The target is a eukaryotic YCII-related domain-containing protein.

Target sequence: MIFSRQVALFSFDAGWCFGRLYSTKFINKRNFSSNLVGRKQFLLLAKDYKDAEAYSRRLSVREEHLEKAKLAKERGFIIAGGAILENPEPNVVSSGEGKMVGSLFIFEAENEEQIRKEIERDPYVINKVWEKYEISPFKMAIK

Starting minibinder sequence: NPPSSSSREGRMQRMIERQRRGTLRRLAYLAVKLEAAGPDSREGQRIRAMMRPLRRMLRALNAA

Folding the sequences together gives this model.
């Protein structure tokens, strides 16, 4: 079966999805579903609250946040993510962790609203870790 | 009306706030120990188990 080019993905109602990438290597059977057609990438940049308890709140729910992020990555909703540090950490096991002051995530979703719904339930929003965040359309050039 | 500092209600609120702060500090301490132990190690799994009830308590104290 020949997969259609990406441009043709926008004809979902015409029936059987025919969207294909320029390289079929990036599409496997589990990823052939129409759910992958029309998905776009977005960058989330979040900044933490700066009050005296904010970092403790982050630490107190970080395990829960990471567990939800891992599940989202497993289902393809999150491509990559991590903490923004106040200072760089050395790449050694025994060094102290630099203070986390924000977060960065790359999402793959149909639209920004899908991401906002997920984020509104994130432990970091519920527990006042993230003061603000911005979501921007994103194009990954290098993996 | 907001409770005064000398009322029974005001004393209860101060006790809740002290307990909230203590629980939050304990969680932050355990989170540092968790990171040092490695979250997937046996020690890390023990620390995660200790943290779960404290997170539940903190949620309850925040809701009070």
């Amino acid at each position: 079966m020949i997969f259609s080019r990406q441009v043709a993905l926008f004809s979902f109602d015409a029936g059987w999805c025919f969207g294909r990438l320029y390289s079929t290597k990036f599409i496997n059977k589990r990823n052939f579903s129409s759910n992958l057609v029309g998905r776009k990438q977005f960058l989330l940049l979040a900044k933490d609250y700066k009050d005296a308890e904010a970092y403790s709140r982050r630490l107190s729910v970080r395990e829960e946040h990471l567990e939800k992020a891992k599940l989202a990555k497993e289902r393809g909703f999150i491509i990559a993510g991590g903490a923004i540090l106040e200072n760089p950490e050395p790449n050694v096991v025994s060094s102290g962790e630099g203070k986390m002051v924000g977060s960065l995530f790359i999402f793959e979703a149909e639209n920004e609203e899908q991401i906002r719904k997920e984020i509104e339930r994130d432990p970091y929003v519920i527990n006042k870790v993230w003061e603000k965040y911005e979501i921007s359309p994103f194009k990954m050039a290098i993996k | 009306n907001p409770p005064s500092s000398s009322s029974r209600e005001g004393r209860m609120q101060r006790m809740i706030e002290r307990q909230r702060r203590g629980t939050l500090r304990r969680l932050a301490y355990l989170a540092v120990k968790l990171e040092a132990a490695g979250p997937d190690s046996r020690e890390g799994q023990r620390i995660r188990a200790m943290m779960r009830p404290l997170r539940r308590m903190l949620r309850a104290l925040n809701a009070a």

Nothing here was measured: every structure and every outcome is a computed prediction.

## Variant 1: L34R/M57R

In your opinion, does L34R/M57R push the binder's predicted affinity up or down? Down, by a lot, so the starting design remains the running best. Binder Leu34, in helix 1, packs against target Glu63, while binder Met57, in helix 2, has no stable target contact. An arginine near a glutamate looks attractive, but the variant has no reliable placement on the target, and neither mutation can be blamed alone.

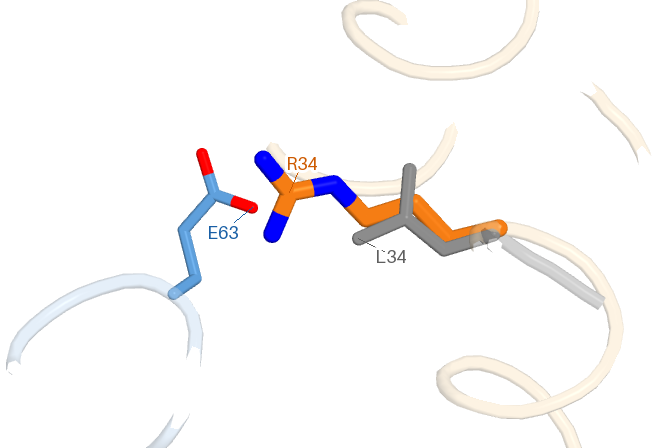
L34R overlaid on the earlier pose near target Glu63, with the old side chain gray, the new one orange and target residues blue. Only one of the repeated predictions is pictured each time, with dashes for its possible hydrogen bonds; the text counts only contacts that most of the models share.

## Variant 2: L27F

How does L27F compare with the running best in predicted affinity? It falls far short and is dropped. Binder Leu27, in helix 1, rests against target Ser60, and with phenylalanine the docking becomes uncertain. A serine is small and lets a helix come close, so a rigid aromatic ring may not fit here.

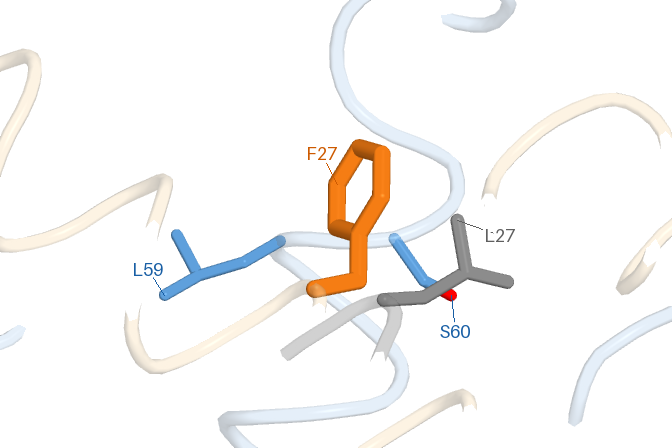
L27F with target Leu59 and Ser60.

## Variant 3: E35H/R59Y

Would E35H/R59Y be a gain or a loss for predicted binding? A large loss, and neither mutation is kept. In the running best, binder Glu35 in helix 1 forms a salt bridge with target Arg62, as does binder Arg59 in helix 2 with target Glu64. The variant finds no convincing bound arrangement. Losing the complementary charges is a plausible cause, though their shares cannot be separated.

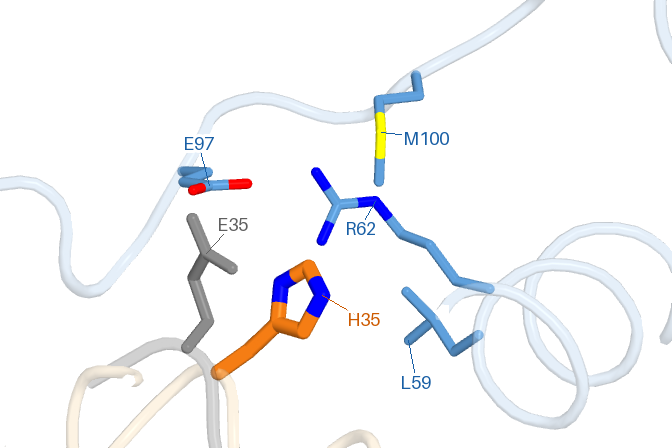
E35H with target Leu59, Arg62, Glu97 and Met100.

## Variant 4: A28G/R55L

True or false: A28G/R55L would boost predicted affinity? False; it drops sharply, and the running best stands. Binder Ala28, in helix 1, nestles against target Ser56 and Leu59, while binder Arg55, in helix 2, only grazes target Ser60 and Glu63. The variant's contacts are too uncertain to read. Glycine removes a methyl group and tends to loosen helices, and leucine removes a positive charge near an acidic residue, so either could contribute.

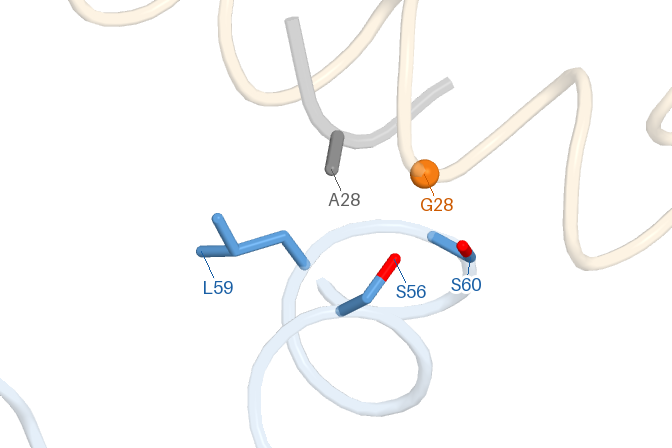
A28G with target Ser56, Leu59 and Ser60.

## Variant 5: E35K

Would you say E35K moves predicted affinity up or down? Far down, and it is discarded. Lysine reverses the charge of binder Glu35, which pairs with target Arg62, and no dependable complex emerges. An attraction has probably become a repulsion.

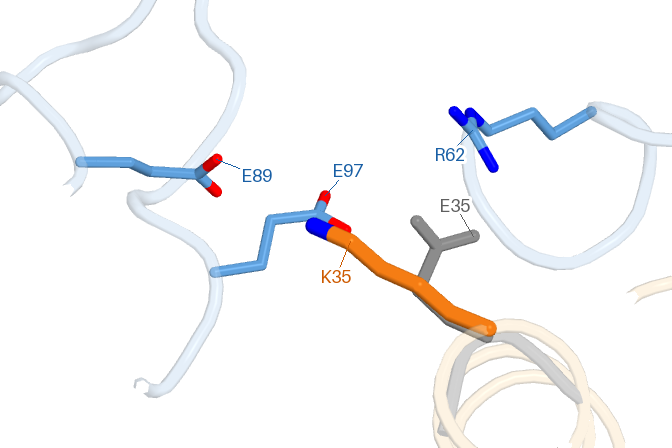
E35K overlaid on the earlier pose, with target Arg62, Glu89 and Glu97.

## Variant 6: L27Q

Where does L27Q stand against the running best in predicted affinity? Far below it, so leucine stays. Glutamine puts a polar amide where binder Leu27 packs against target Ser60, and the binder no longer settles into a clear position. Since phenylalanine also fares badly, the site seems to favor both the shape and the nonpolar character of leucine.

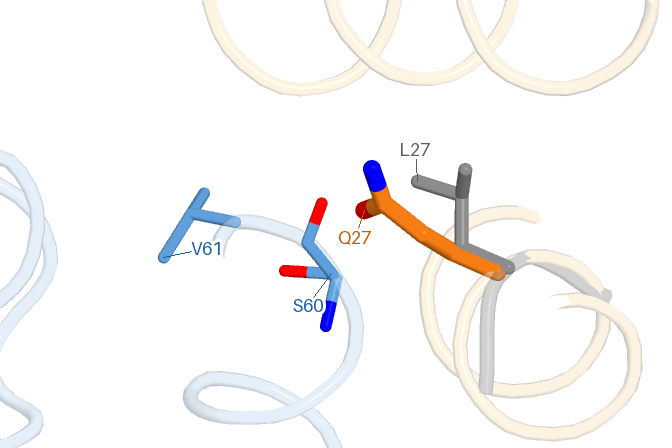
L27Q overlaid on the earlier pose, with target Ser60 and Val61.

## Variant 7: L24E/R55M

Is L24E/R55M a gain or a loss for modelled binding? A heavy loss, and the pair is set aside. Binder Leu24, in helix 1, lies against target Glu53, Ser56 and Arg57, and binder Arg55 brushes target Ser60 and Glu63. The variant cannot be placed with confidence. Its new glutamate may be repelled by target Glu53, and methionine gives up a charge near target Glu63, but neither effect is isolated.

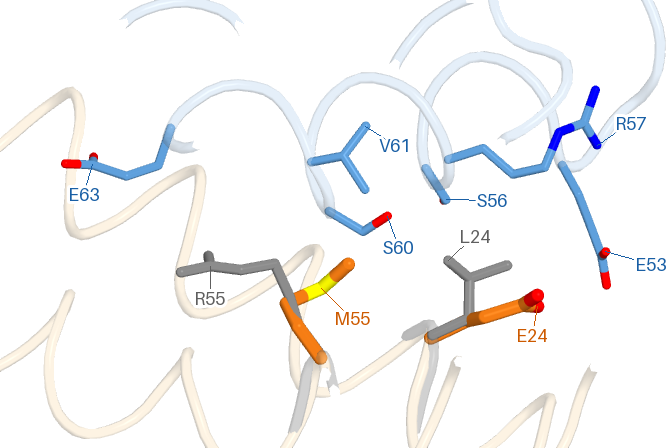
L24E/R55M overlaid on the earlier pose, with target Glu53, Ser56, Arg57, Ser60, Val61 and Glu63.

## Variant 8: R20N

True or false: R20N would raise computed affinity? False; it falls steeply, and the starting design still leads. Binder Arg20, in helix 1, makes a salt bridge with target Glu53, whereas the variant has no well-defined binding mode. Asparagine is shorter and neutral, so it likely cannot replace a link on which this pose depends.

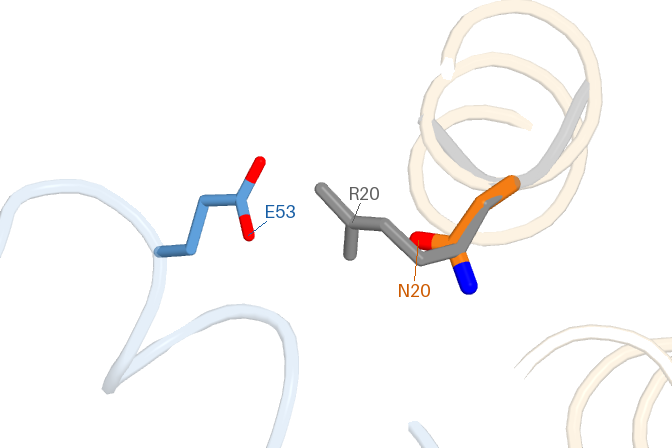
R20N overlaid on the earlier pose, with target Glu53.

## Variant 9: L24Y

Do you expect L24Y to send predicted affinity up or down? Up, and this variant becomes the running best. Binder Leu24 packs against target Glu53, Ser56 and Arg57; the tyrosine instead packs against target Arg57 and Asn127 and hydrogen bonds to the latter. A ring bearing a polar group may suit these polar surroundings better than a plain hydrocarbon.

The pose also shifts. Binder Arg25 takes over from Arg20 in the salt bridge to target Glu53, and binder Asn62 gains a hydrogen bond to target Asn127. Binder Glu17 no longer sits near the like charge of target Glu53, and binder Ala31 leaves target Leu59. The improvement may reflect this whole rearrangement.

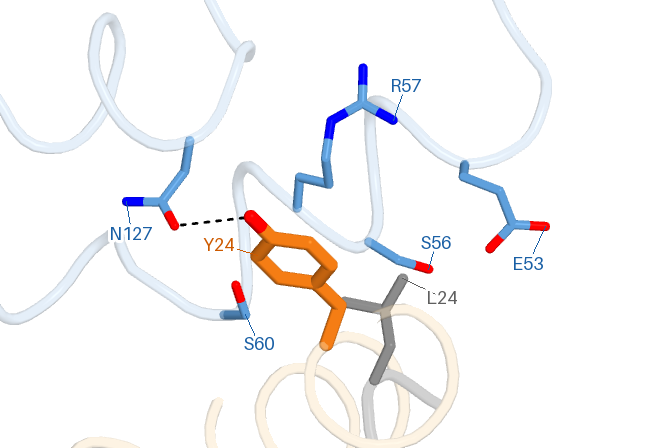
L24Y with target Glu53, Ser56, Arg57, Ser60 and Asn127.

## Variant 10: A28V/R55K

How does the predicted affinity of A28V/R55K compare with that of the running best? It is much lower, so neither mutation carries forward. Binder Ala28 still sits against target Ser56 and Leu59, and binder Arg55 now forms a salt bridge with target Glu63. The variant yields no trustworthy docking. Branched valine may crowd the interface, or lysine may lack arginine's reach despite keeping its charge.

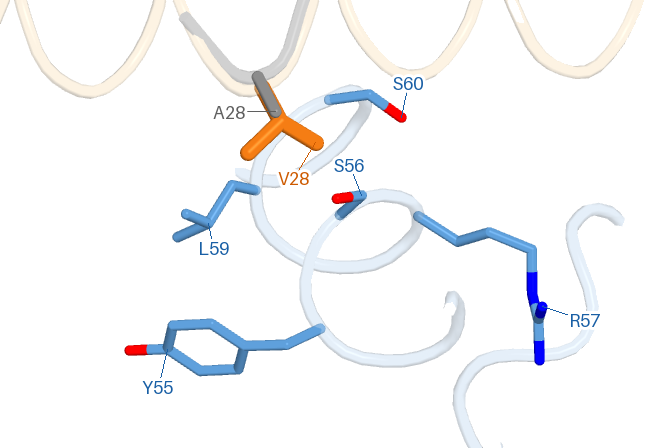
A28V overlaid on the earlier pose, with target Tyr55, Ser56, Arg57, Leu59 and Ser60.

## Variant 11: A28F

Would A28F bring a gain or a loss in predicted binding? A large loss, and alanine is retained. A bulky ring replaces the methyl group facing target Ser56 and Leu59, and the binder's position becomes unresolved. This single mutation suggests there is little room at binder position 28, which also fits the valine variant.

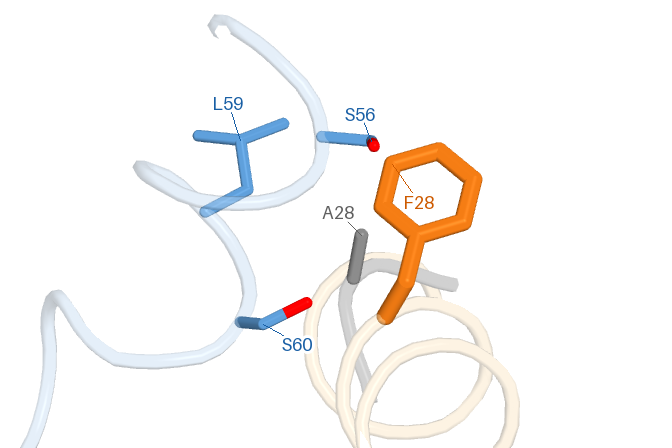
A28F with target Ser56, Leu59 and Ser60.

## Variant 12: R21G/Y24T

True or false: R21G/Y24T would improve modelled affinity? False; it goes down, and the running best is unchanged. Binder Arg21, in helix 1, leans on target Glu53, while glycine makes no lasting contact. Threonine at binder position 24 packs against target Ser56, Arg57 and Ser60 but lacks tyrosine's packing and hydrogen bond with target Asn127. The pose moves, returning binder Ala31 to target Leu59 and breaking the bridge from binder Arg25 to target Glu53. The lost contacts may outweigh the new ones, with either mutation responsible.

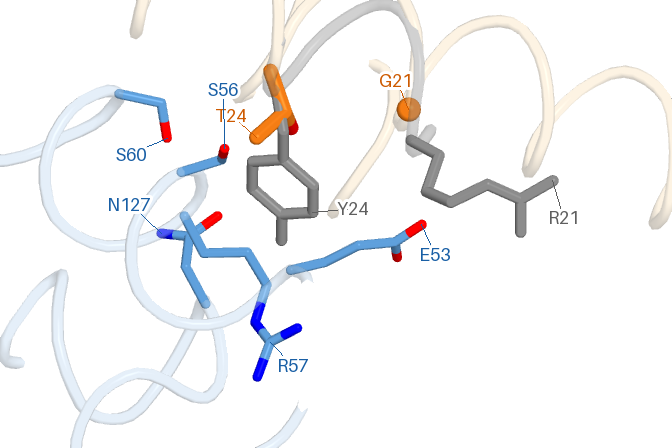
R21G/Y24T with target Glu53, Ser56, Arg57, Ser60 and Asn127.

## Variant 13: Y24H/L34V

In your view, does Y24H/L34V push predicted affinity up or down? Up, by a lot, and both mutations enter the running best. Like tyrosine, binder His24 packs against target Arg57 and Asn127, but it also packs against target Ser60, which replaces Asn127 as its hydrogen bond partner. Binder Leu34 only skims target Glu63 by this stage, and valine has no persistent contact. The contacts suggest that the smaller polar ring fits more snugly, but the credit belongs to the pair, since neither mutation is tested alone.

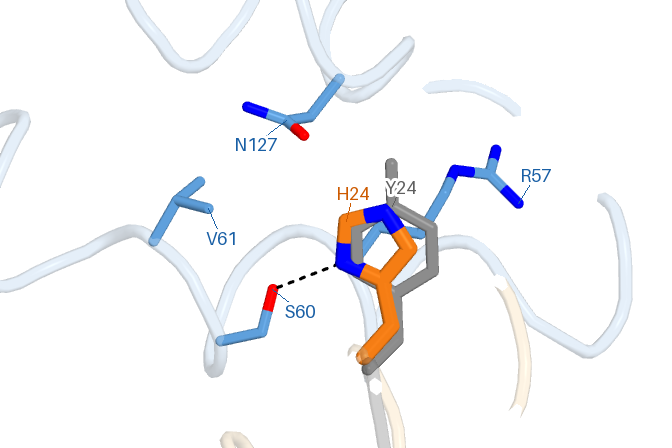
Y24H with target Arg57, Ser60, Val61 and Asn127.

## Variant 14: V32I

How does V32I measure up to the running best in predicted affinity? It matches it closely and is not adopted. Binder Val32, in helix 1, just reaches target Leu59, and the larger isoleucine packs against it. A little more nonpolar contact here apparently adds no clear benefit.

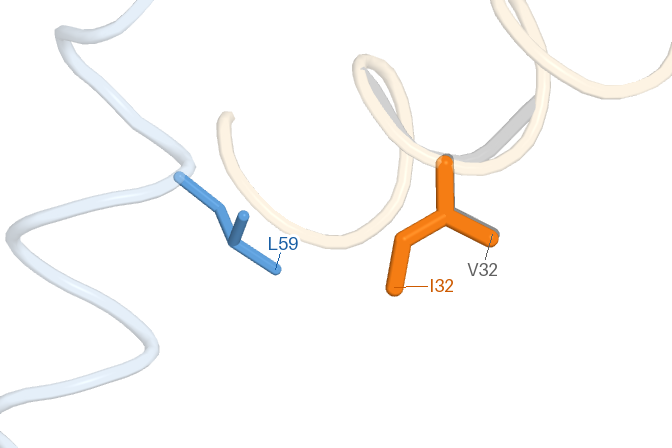
V32I with target Leu59.

## Variant 15: R55H/L58Y

Is R55H/L58Y a gain or a loss for computed binding? A major loss, and both mutations are rejected. Binder Arg55 bridges to target Glu63 and packs against target Glu64, while binder Leu58, also in helix 2, lightly touches target Val61 and Asn127. No credible bound structure results. Histidine, shorter and mostly neutral, is probably a poor partner for the glutamates, and the bulk of tyrosine may add to the cost.

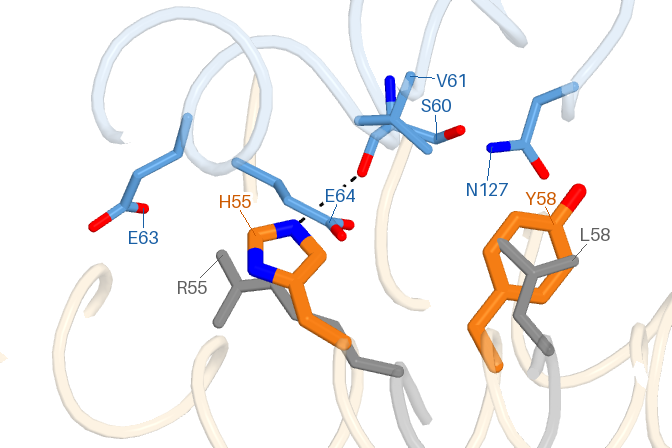
R55H/L58Y with target Ser60, Val61, Glu63, Glu64 and Asn127.

## Variant 16: N62T

True or false: N62T would increase predicted affinity? False; it decreases, so asparagine stays. Binder Asn62, in helix 2, hydrogen bonds to target Asn127, whereas threonine makes only glancing contact with target Ile126 and Asn127. Threonine is polar too, but it seems too short to stand in for the amide.

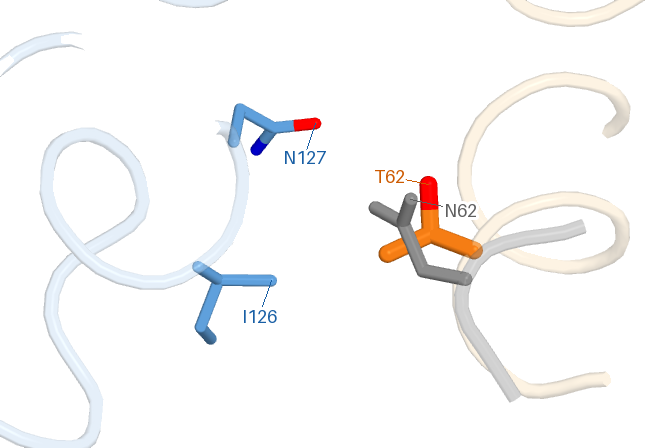
N62T with target Ile126 and Asn127.

## Variant 17: Y29P/R56E

Which way do you think Y29P/R56E moves predicted affinity, up or down? Far down, and the running best holds. Neither binder position 29, in helix 1, nor 56, in helix 2, has a stable target contact before or after. Elsewhere, binder Glu35 gains a salt bridge with target Arg62, and binder Ala28 loses its packing against target Leu59. These contacts hardly explain so large a drop. Proline may distort helix 1, and the charge reversal may be unwelcome near an acidic target surface.

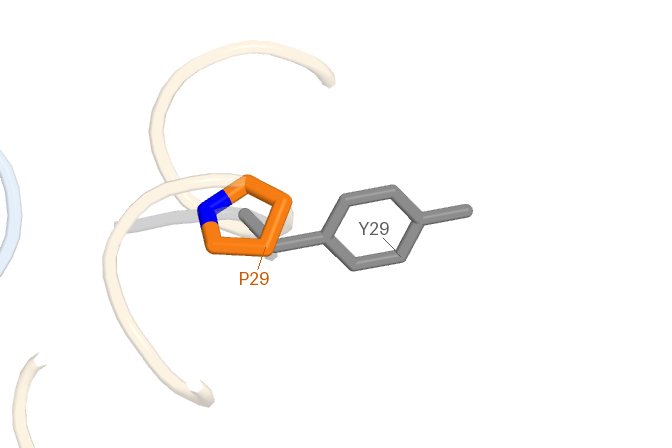
Y29P, with no target residue close enough to be drawn.

## Variant 18: R20K

How does R20K compare with the running best in expected affinity? It is about level, and arginine is kept. Neither arginine nor lysine at binder position 20 holds a contact with the target. The contrast with R20N may arise because this position lost its salt bridge when the pose shifted, or because lysine preserves the charge.

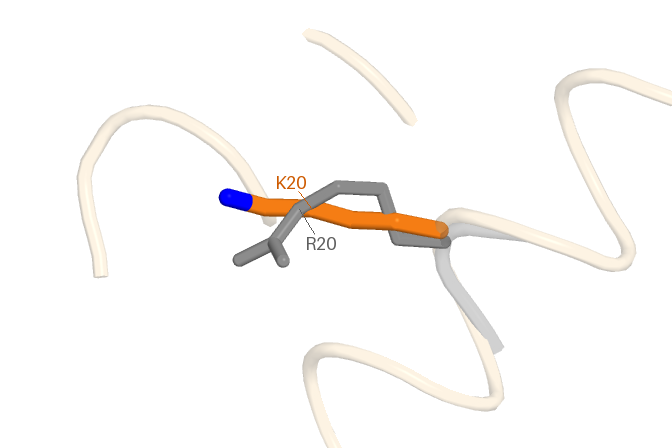
R20K, with no target residue close enough to be drawn.

## What the predictions favor

The overall best is variant 13, which differs from the start by L24H/L34V. It is predicted to bind far better than the starting design, with a confidently modelled interface.

Final sequence: NPPSSSSREGRMQRMIERQRRGTHRRLAYLAVKVEAAGPDSREGQRIRAMMRPLRRMLRALNAA

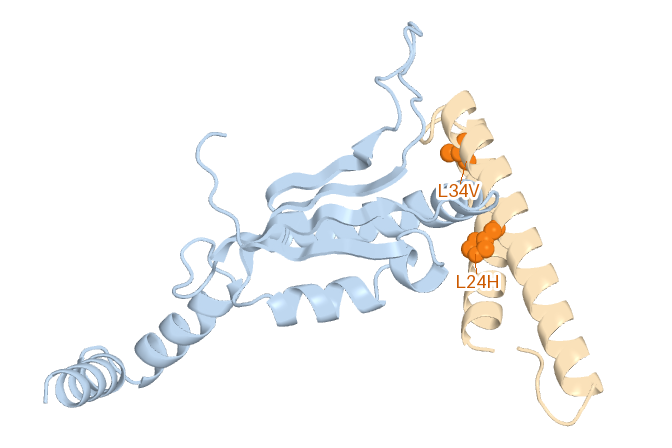
The whole final complex, with the target pale blue, the binder pale orange and the side chains changed by L24H/L34V as orange spheres.

The predictions favor a binder whose helix 1 fits closely against the target's helical surface around Ser56, Arg57, Leu59 and Ser60. Binder position 24 does best with a ring that can hydrogen bond, as His24 does to target Ser60. Beside it, leucine is preferred at 27 and the small alanine at 28.

Around this center, the predictions favor arginines facing the target's glutamates. Binder Arg21 packs against target Glu53, and salt bridges join binder Arg25 to target Glu53, binder Arg48 and Arg55 to target Glu63, and binder Arg59 to target Glu64. The amide of binder Asn62 adds a hydrogen bond to target Asn127.

Single mutations in the binder argue against phenylalanine or glutamine at 27, a bulky ring at 28 and threonine at 62, and, in the starting pose, against lysine at 35 or asparagine at 20. Paired mutations suggest, less firmly, avoiding an acid at 24, replacements for Arg55 or Arg59, and glycine or proline within helix 1. In the final design, the conservative V32I and R20K make little predicted difference.